Engineer: The target is the WXG100 family type VII secretion target from Neobacillus niacini.

Target sequence: MGINVHLAHSQANKISHYASTLRDVQQHLMQTRGSLNNGWQAQEMLYVNQAIEQMNREMMALASKLEGISSDISSAADGIKQEEEAKAKADSEAKAKAEAKKAHEKK

Starting minibinder: DDTDDDDDDDDDDRDKIDDIAARLEDVKDQVDEIERLMQKLFRGIAPALSKRSKYNPEGKKQLEKFLRIFSKELKEPLKEI

Predicted starting complex, target first:
Amino acid sequence: MGINVHLAHSQANKISHYASTLRDVQQHLMQTRGSLNNGWQAQEMLYVNQAIEQMNREMMALASKLEGISSDISSAADGIKQEEEAKAKADSEAKAKAEAKKAHEKK
Amino acid sequence: DDTDDDDDDDDDDRDKIDDIAARLEDVKDQVDEIERLMQKLFRGIAPALSKRSKYNPEGKKQLEKFLRIFSKELKEPLKEI
């Protein structure tokens, strides 16, 4: 099954955009932590702050993974397209040789 | 010595696609886990929020806003990638 290069690049772009959105949501999470701490000075906020910081680190790692996936999709699609173009050129040249050979033999 | 190299081209491309798909599914699972951690955290502090909402409406408002942002901006679009 061949690959649709335009679809693959479109998917890579969607994934990269999702990674950017993830970083924006990460910033919103940190703003929320600030609001909670400013208005809530209770002992359970130590646990809450630790959990939020863990989520922040995980979101940062996920954004990096998504950028890697996006890059790998684009590279794979480009490589497959180059292979398909090389095969199409080779097949066209072989077909032209076979047709020329047939024409020569009928004489 | 004769090999079937021409038959293996599709297998190499499928291996790359399968690896990418597995990594993306792993990311989707990790987003779901973050949501579960978020829900567990907020359930754990819900009694304190209910008692303190009168005294910290801004903190409660920002928490509710963040939950809506997470669902709208991360969970819903995740289904499309």

Analyst: Every structure and outcome here is a computer prediction, with nothing measured at the bench.

Engineer: The first trial is V31Q/I69L/F70L. The binder's Ile69 rests on the target's His28, while Val31 only grazes target Tyr18 and Leu62, and Phe70 grazes target Val25. What happens?

Analyst: It comes out behind in the prediction, so the starting design remains the baseline. Gln31 hydrogen-bonds to target Tyr18 and Leu70 meets target Val25, Met55 and Met59, but Leu69 eases off His28. Binder Leu74 also stops packing against Tyr18, and binder Leu41 leaves target Val48 and Ala51. Those losses may outweigh the gains, though no single mutation can be blamed.

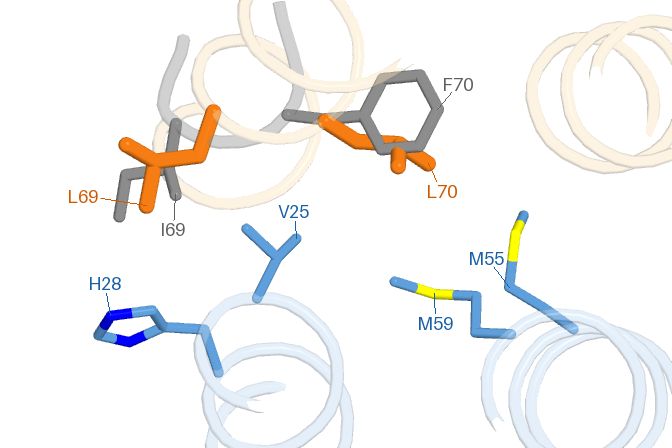
F70L and I69L beside target Val25, His28, Met55 and Met59, with old side chains gray, new ones orange and target residues blue. Throughout, dashed lines are the polar contacts of just the one model drawn; the text goes by what most predictions agree on, which may be fewer bonds.

Engineer: What about L49Y/E73L? Leu49, in the binder's first helix, lies against target Trp40. Glu73, in its second, brushes target Tyr18, Thr21 and Val25.

Analyst: Predicted affinity rises, and both mutations join the baseline. Tyr49 keeps the Trp40 contact, and Leu73 settles against Val25. Either pairing aromatic rings or removing a charge beside a nonpolar patch could be responsible.

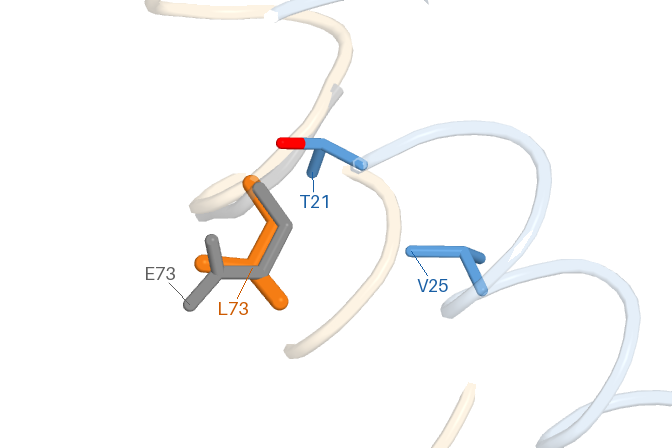
E73L with target Thr21 and Val25.

Engineer: Next is F66V, in the second helix, where Phe66 covers target Val25, His28 and Leu29.

Analyst: That comes out far behind in the prediction. Val66 retains His28 and Leu29 but misses Val25, and binder Leu74 loses its packing and backbone hydrogen bond with target Tyr18. Valine is probably too short to replace the ring, and it is also less comfortable in a helix.

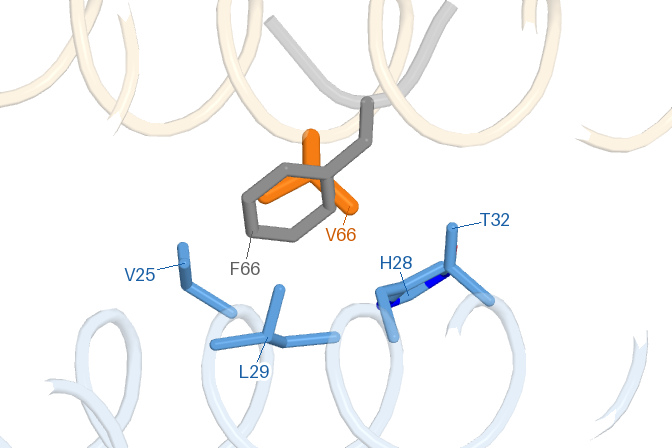
F66V with target Val25, His28, Leu29 and Thr32.

Engineer: And Q30P? Gln30, in the first helix, leans on target Leu62 and hydrogen-bonds to target Lys65.

Analyst: Predicted affinity falls steeply, and the binder can no longer be placed reliably, so there are no new contacts to interpret. Proline lacks the backbone NH that helical hydrogen bonding needs, so it probably disrupts this helix.

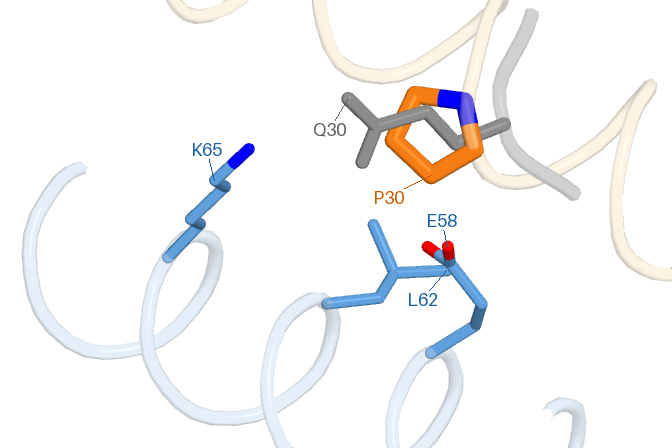
Q30P with target Glu58, Leu62 and Lys65.

Engineer: L37Q replaces a first-helix leucine that sits against target Met55. How does it fare?

Analyst: It comes out ahead in the prediction and becomes the baseline. Gln37 only skims target Met55 and Glu58, while binder Leu63 gains contact with target Leu36. A polar side chain may suit a spot beside a glutamate, but the contacts don't clearly explain the gain.

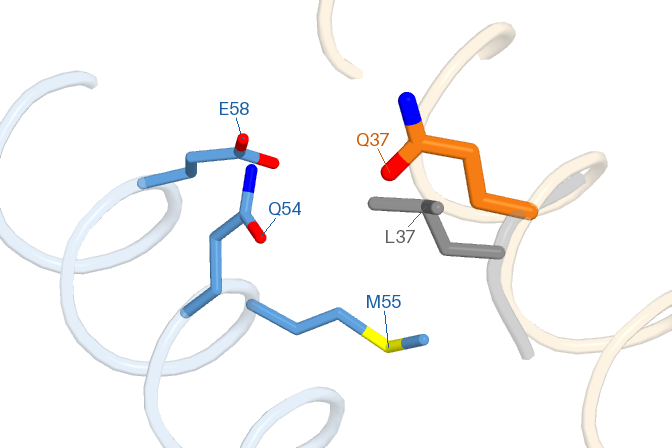
L37Q with target Gln54, Met55 and Glu58.

Engineer: Binder Leu73 now rests on target Val25. What does L73Q do?

Analyst: Predicted affinity holds about level, and the baseline keeps leucine. Gln73 reaches Val25 too, which suggests the position doesn't need a strictly hydrophobic side chain.

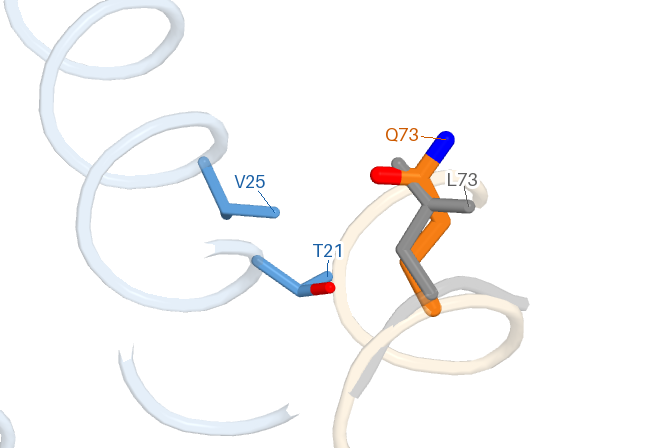
L73Q with target Thr21 and Val25.

Engineer: I81Y changes the binder's C-terminal residue. Ile81 nestles against target Lys14, Ile15 and Tyr18, with a backbone hydrogen bond to target Gln11.

Analyst: The prediction puts it far behind. Tyr81 lies against Gln11 and gives up the isoleucine's other interactions, while binder Leu24 loses target Ile15. The larger ring apparently cannot fit where the isoleucine sits.

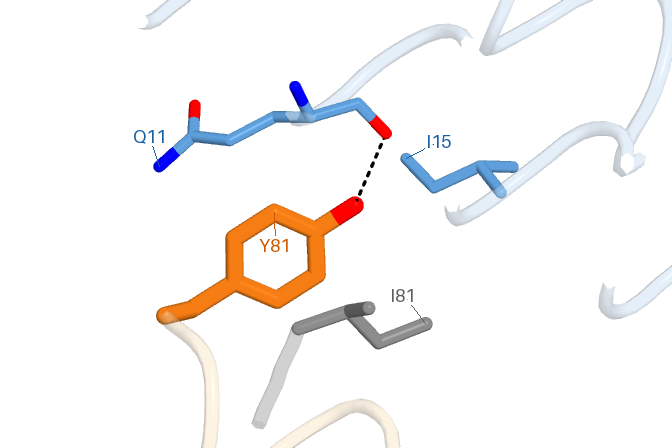
I81Y with target Gln11 and Ile15, the old binder laid onto the new pose.

Engineer: What about L73A, which trims the binder leucine touching target Val25 to a methyl group?

Analyst: There is little predicted change, and Leu73 stays. Ala73 makes only glancing contact with target Tyr18, Thr21 and Val25, so leucine's packing seems dispensable. The earlier gain from L49Y/E73L may therefore come from losing the glutamate or from adding Tyr49.

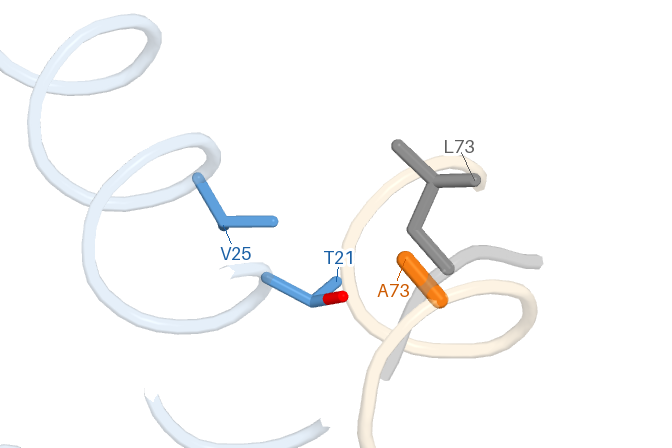
L73A with target Thr21 and Val25.

Engineer: In this baseline, binder Gln30 lies against target Leu62. How does Q30I compare?

Analyst: Predicted affinity falls. Ile30 touches the same leucine, so the contacts don't account for it. Glutamine may support the helix better than isoleucine or proline, or better suit the charged target residues nearby.

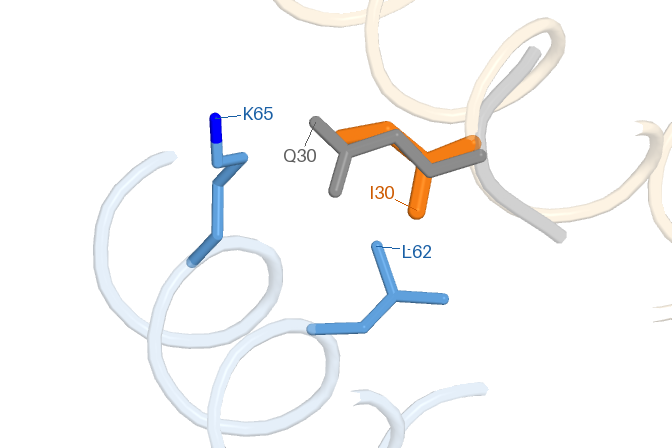
Q30I with target Leu62 and Lys65.

Engineer: F66V comes up again, now with Gln37 in the binder. Phe66 still spans target Val25, His28 and Leu29.

Analyst: Again it lands far behind in the prediction. Val66 loses Val25, as do binder Leu73 and Leu74. Binder Phe70 picks up that contact, but apparently cannot compensate.

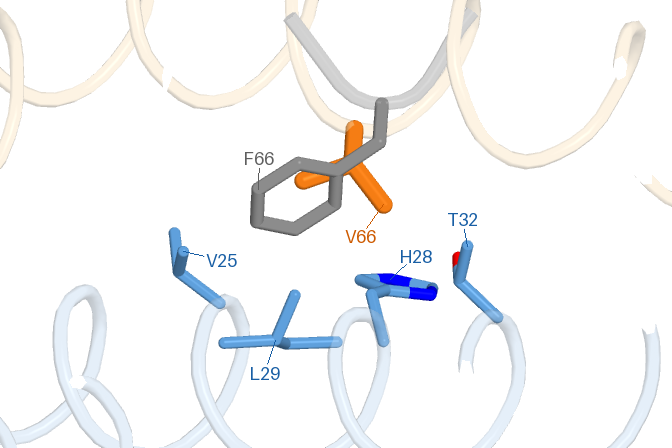
F66V beside target Val25, His28, Leu29 and Thr32.

Engineer: A48F puts a ring late in the first helix, where Ala48 has no consistent contact with the target. What follows?

Analyst: The prediction is essentially a tie, so alanine stays. Phe48 reaches target Glu44, but a charged partner probably offers a hydrophobic ring little useful burial.

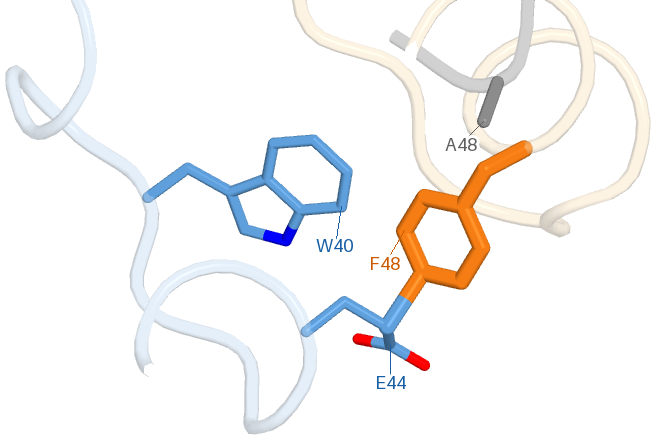
A48F with target Trp40 and Glu44.

Engineer: V27S/I34Y/L41R runs along the first helix. Val27 contacts target Leu62, Lys65 and Leu66, Ile34 contacts target Glu58, and Leu41 contacts target Tyr47, Ala51 and Met55.

Analyst: Predicted affinity falls sharply. Tyr34 spreads across target Met55, Glu58, Met59 and Leu62 and hydrogen-bonds to the Met55 backbone, while Arg41 meets target Gln54 and forms a salt bridge with Glu58. However, Ser27 keeps only Lys65, and Arg41 abandons the leucine's partners. Lost hydrophobic packing plausibly outweighs the additions, though the mutations' effects can't be separated.

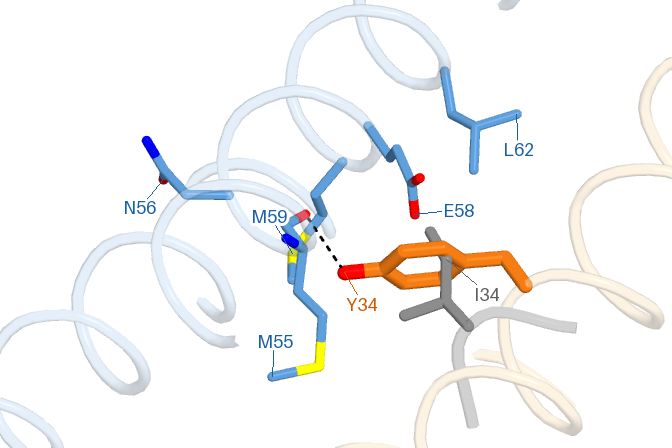
I34Y with target Met55, Asn56, Glu58, Met59 and Leu62.

Engineer: How about D6L/D7G/V31M? The binder's Asp6 and Asp7 have no lasting target contact, and Val31 lightly touches target Tyr18 and Leu62.

Analyst: It comes out far behind in the prediction. Leu6 and Gly7 remain unengaged, while Met31 presses against target Leu22 and Leu62. Binder Leu74 loses its hold on Tyr18, echoing the trial containing V31Q, so a longer residue at 31 may crowd that region. Glycine could also weaken the helix.

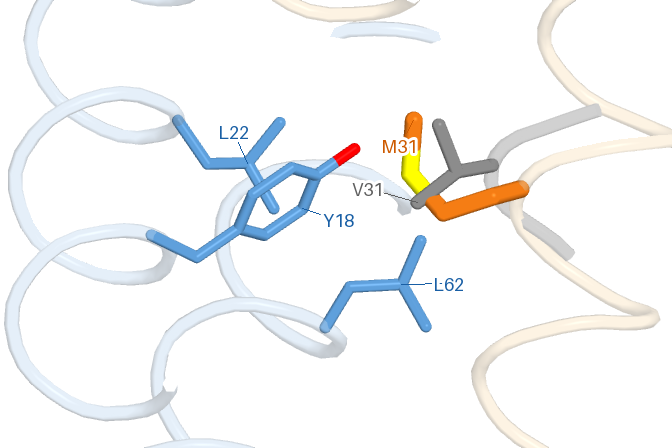
V31M with target Tyr18, Leu22 and Leu62.

Engineer: Next is D13N/Q62M. Binder Asp13 rests on target Ile80, close to the like-charged target Glu83. Binder Gln62 skims target Thr32 and Ser35.

Analyst: Predicted affinity hardly moves, and the baseline stands. Asn13 keeps Ile80 and hydrogen-bonds to Glu83, and Met62 settles on Ser35. Relieving the repulsion looks helpful, but water may already screen those charges, or the mutations may offset each other.

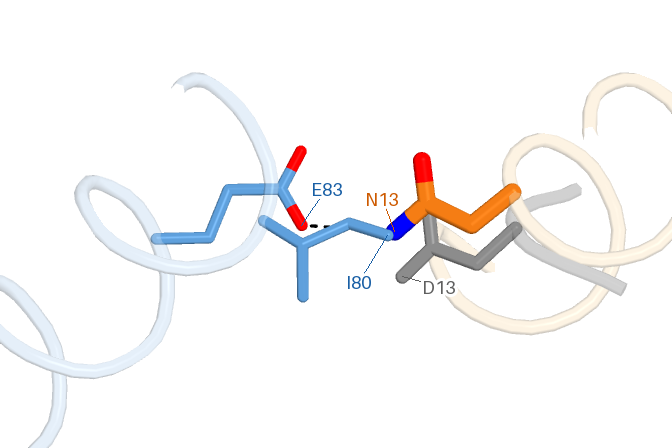
D13N with target Ile80 and Glu83.

Engineer: L24Y/L63I alters both helices. Leu24 touches target Ile15, and Leu63 touches target Leu36. What is the result?

Analyst: A large fall in predicted affinity. Both positions keep their partners and Tyr24 adds target Leu66, but binder Leu74 comes away from target Tyr18 and Thr21. The bulky tyrosine may displace the second helix, although the branching of Ile63 could contribute.

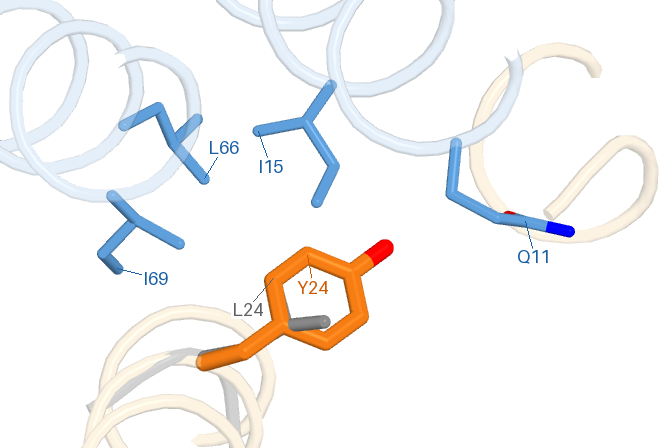
L24Y with target Gln11, Ile15, Leu66 and Ile69.

Engineer: And R23E/S53G/F70L? Arg23 lies along target Ile69 and forms a salt bridge with target Asp72. Ser53, in the binder's loop, has no regular partner, and Phe70 grazes target Val25 and Met59.

Analyst: This comes out far behind, with no dependable predicted arrangement of the complex. Glu23 would turn attraction to Asp72 into repulsion, a plausible cause. But glycine may loosen the loop, and F70L also appears in an earlier losing combination.

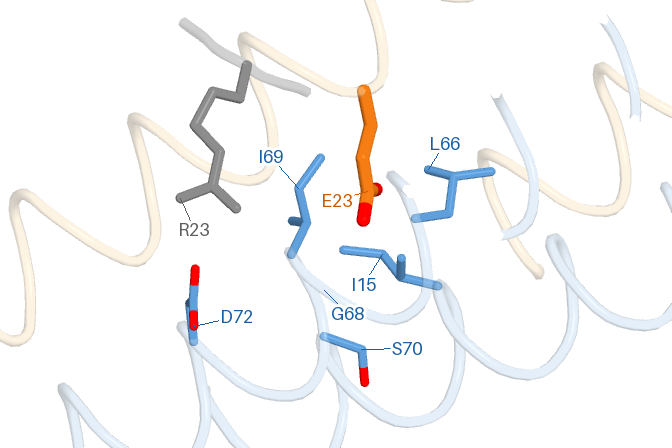
R23E with target Ile69, Asp72 and their neighbors, the variant laid onto the earlier design's pose.

Engineer: What about R52N/Q62M/E80D? The binder's loop residue Arg52 rests on target Trp40 and pairs with target Glu44. Gln62 brushes target Thr32 and Ser35, and Glu80 brushes target Gln11 and Lys14.

Analyst: Predicted affinity rises, and all three enter the baseline. Asn52 gives up the salt bridge and only grazes target Trp40 and Ala42, Met62 sits against Ser35, and Asp80 stays peripheral. Binder Ile45 now reaches Trp40, perhaps because the shorter loop residue makes room. Q62M brings no clear gain alongside D13N, which hints at the other mutations without isolating either.

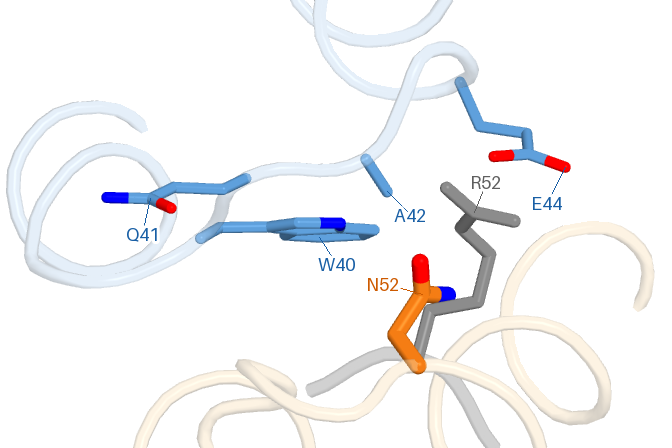
R52N with target Trp40, Gln41, Ala42 and Glu44.

Engineer: Then E76A/I81L. Binder Glu76 has no persistent target contact, while Ile81 sits against target Lys14, Ile15 and Tyr18.

Analyst: The pair comes out behind in the prediction. Ala76 stays unengaged, and Leu81 keeps those partners and adds a backbone hydrogen bond to target Gln11, though binder Ile45 loses target Trp40. The local contacts don't explain the drop. Isoleucine's shape may fit better, or Glu76 may help indirectly.

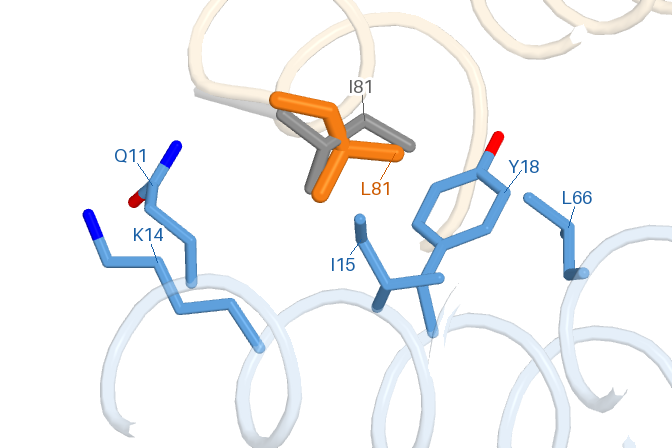
I81L with target Gln11, Lys14, Ile15, Tyr18 and Leu66.

Engineer: How does F66V fare on this baseline, where Phe66 again covers target Val25, His28 and Leu29?

Analyst: Once more, predicted affinity falls a long way. Val66 holds His28 and Leu29, and binder Phe70 meets Val25. Every F66V trial loses the contact between position 66 and Val25, which supports the idea that the ring's reach matters.

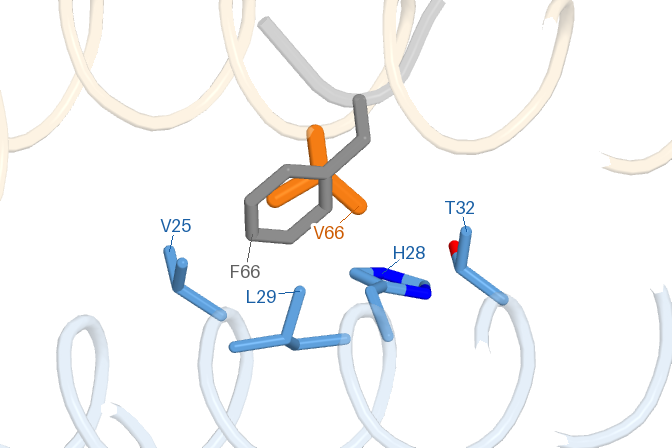
F66V alongside target Val25, His28, Leu29 and Thr32.

Engineer: Which design is best overall?

Analyst: The one carrying L37Q/L49Y/R52N/Q62M/E73L/E80D. It comes out far ahead of the start in the prediction, with a confidently modelled interface.

Final sequence: DDTDDDDDDDDDDRDKIDDIAARLEDVKDQVDEIERQMQKLFRGIAPAYSKNSKYNPEGKKMLEKFLRIFSKLLKEPLKDI

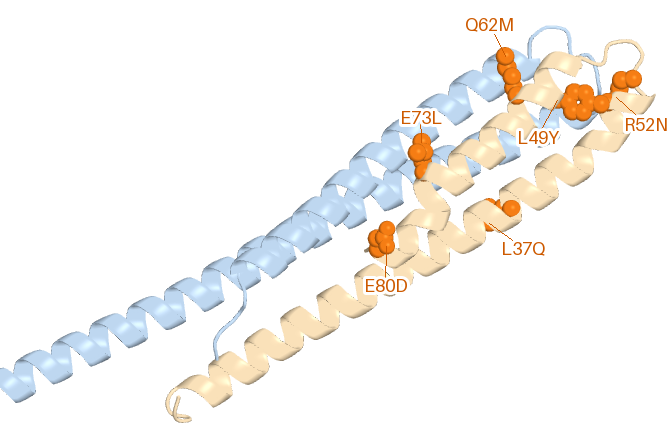
The whole final complex, with the target pale blue, the binder pale orange and side chains that differ from the start as orange spheres.

Engineer: So what does this target want from a binder?

Analyst: The predictions favor two helices laying closely fitted hydrophobic side chains along the target's helices. The clearest preferences are a large ring at binder position 66, spanning target Val25, His28 and Leu29, and isoleucine at 81, against target Lys14, Ile15 and Tyr18. Binder Leu74 is never mutated, but its contact with Tyr18 weakens in several losing designs.

On the first helix, combined mutations suggest keeping Val27 against target Leu62 and Leu66, Leu41 against target Tyr47 and Ala51, and a positive Arg23 opposite target Asp72. Near the loop, the best design meets target Trp40 with Ile45 and Tyr49. Glutamine is favored at binder positions 30 and 37, while 73 accepts leucine, glutamine or alanine.

The predictions argue against proline or isoleucine at binder position 30, valine at 66 and tyrosine at 81, and less certainly against larger residues at 24 and 31 or a negative charge at 23. They also discourage trading established hydrophobic packing for new hydrogen bonds or salt bridges.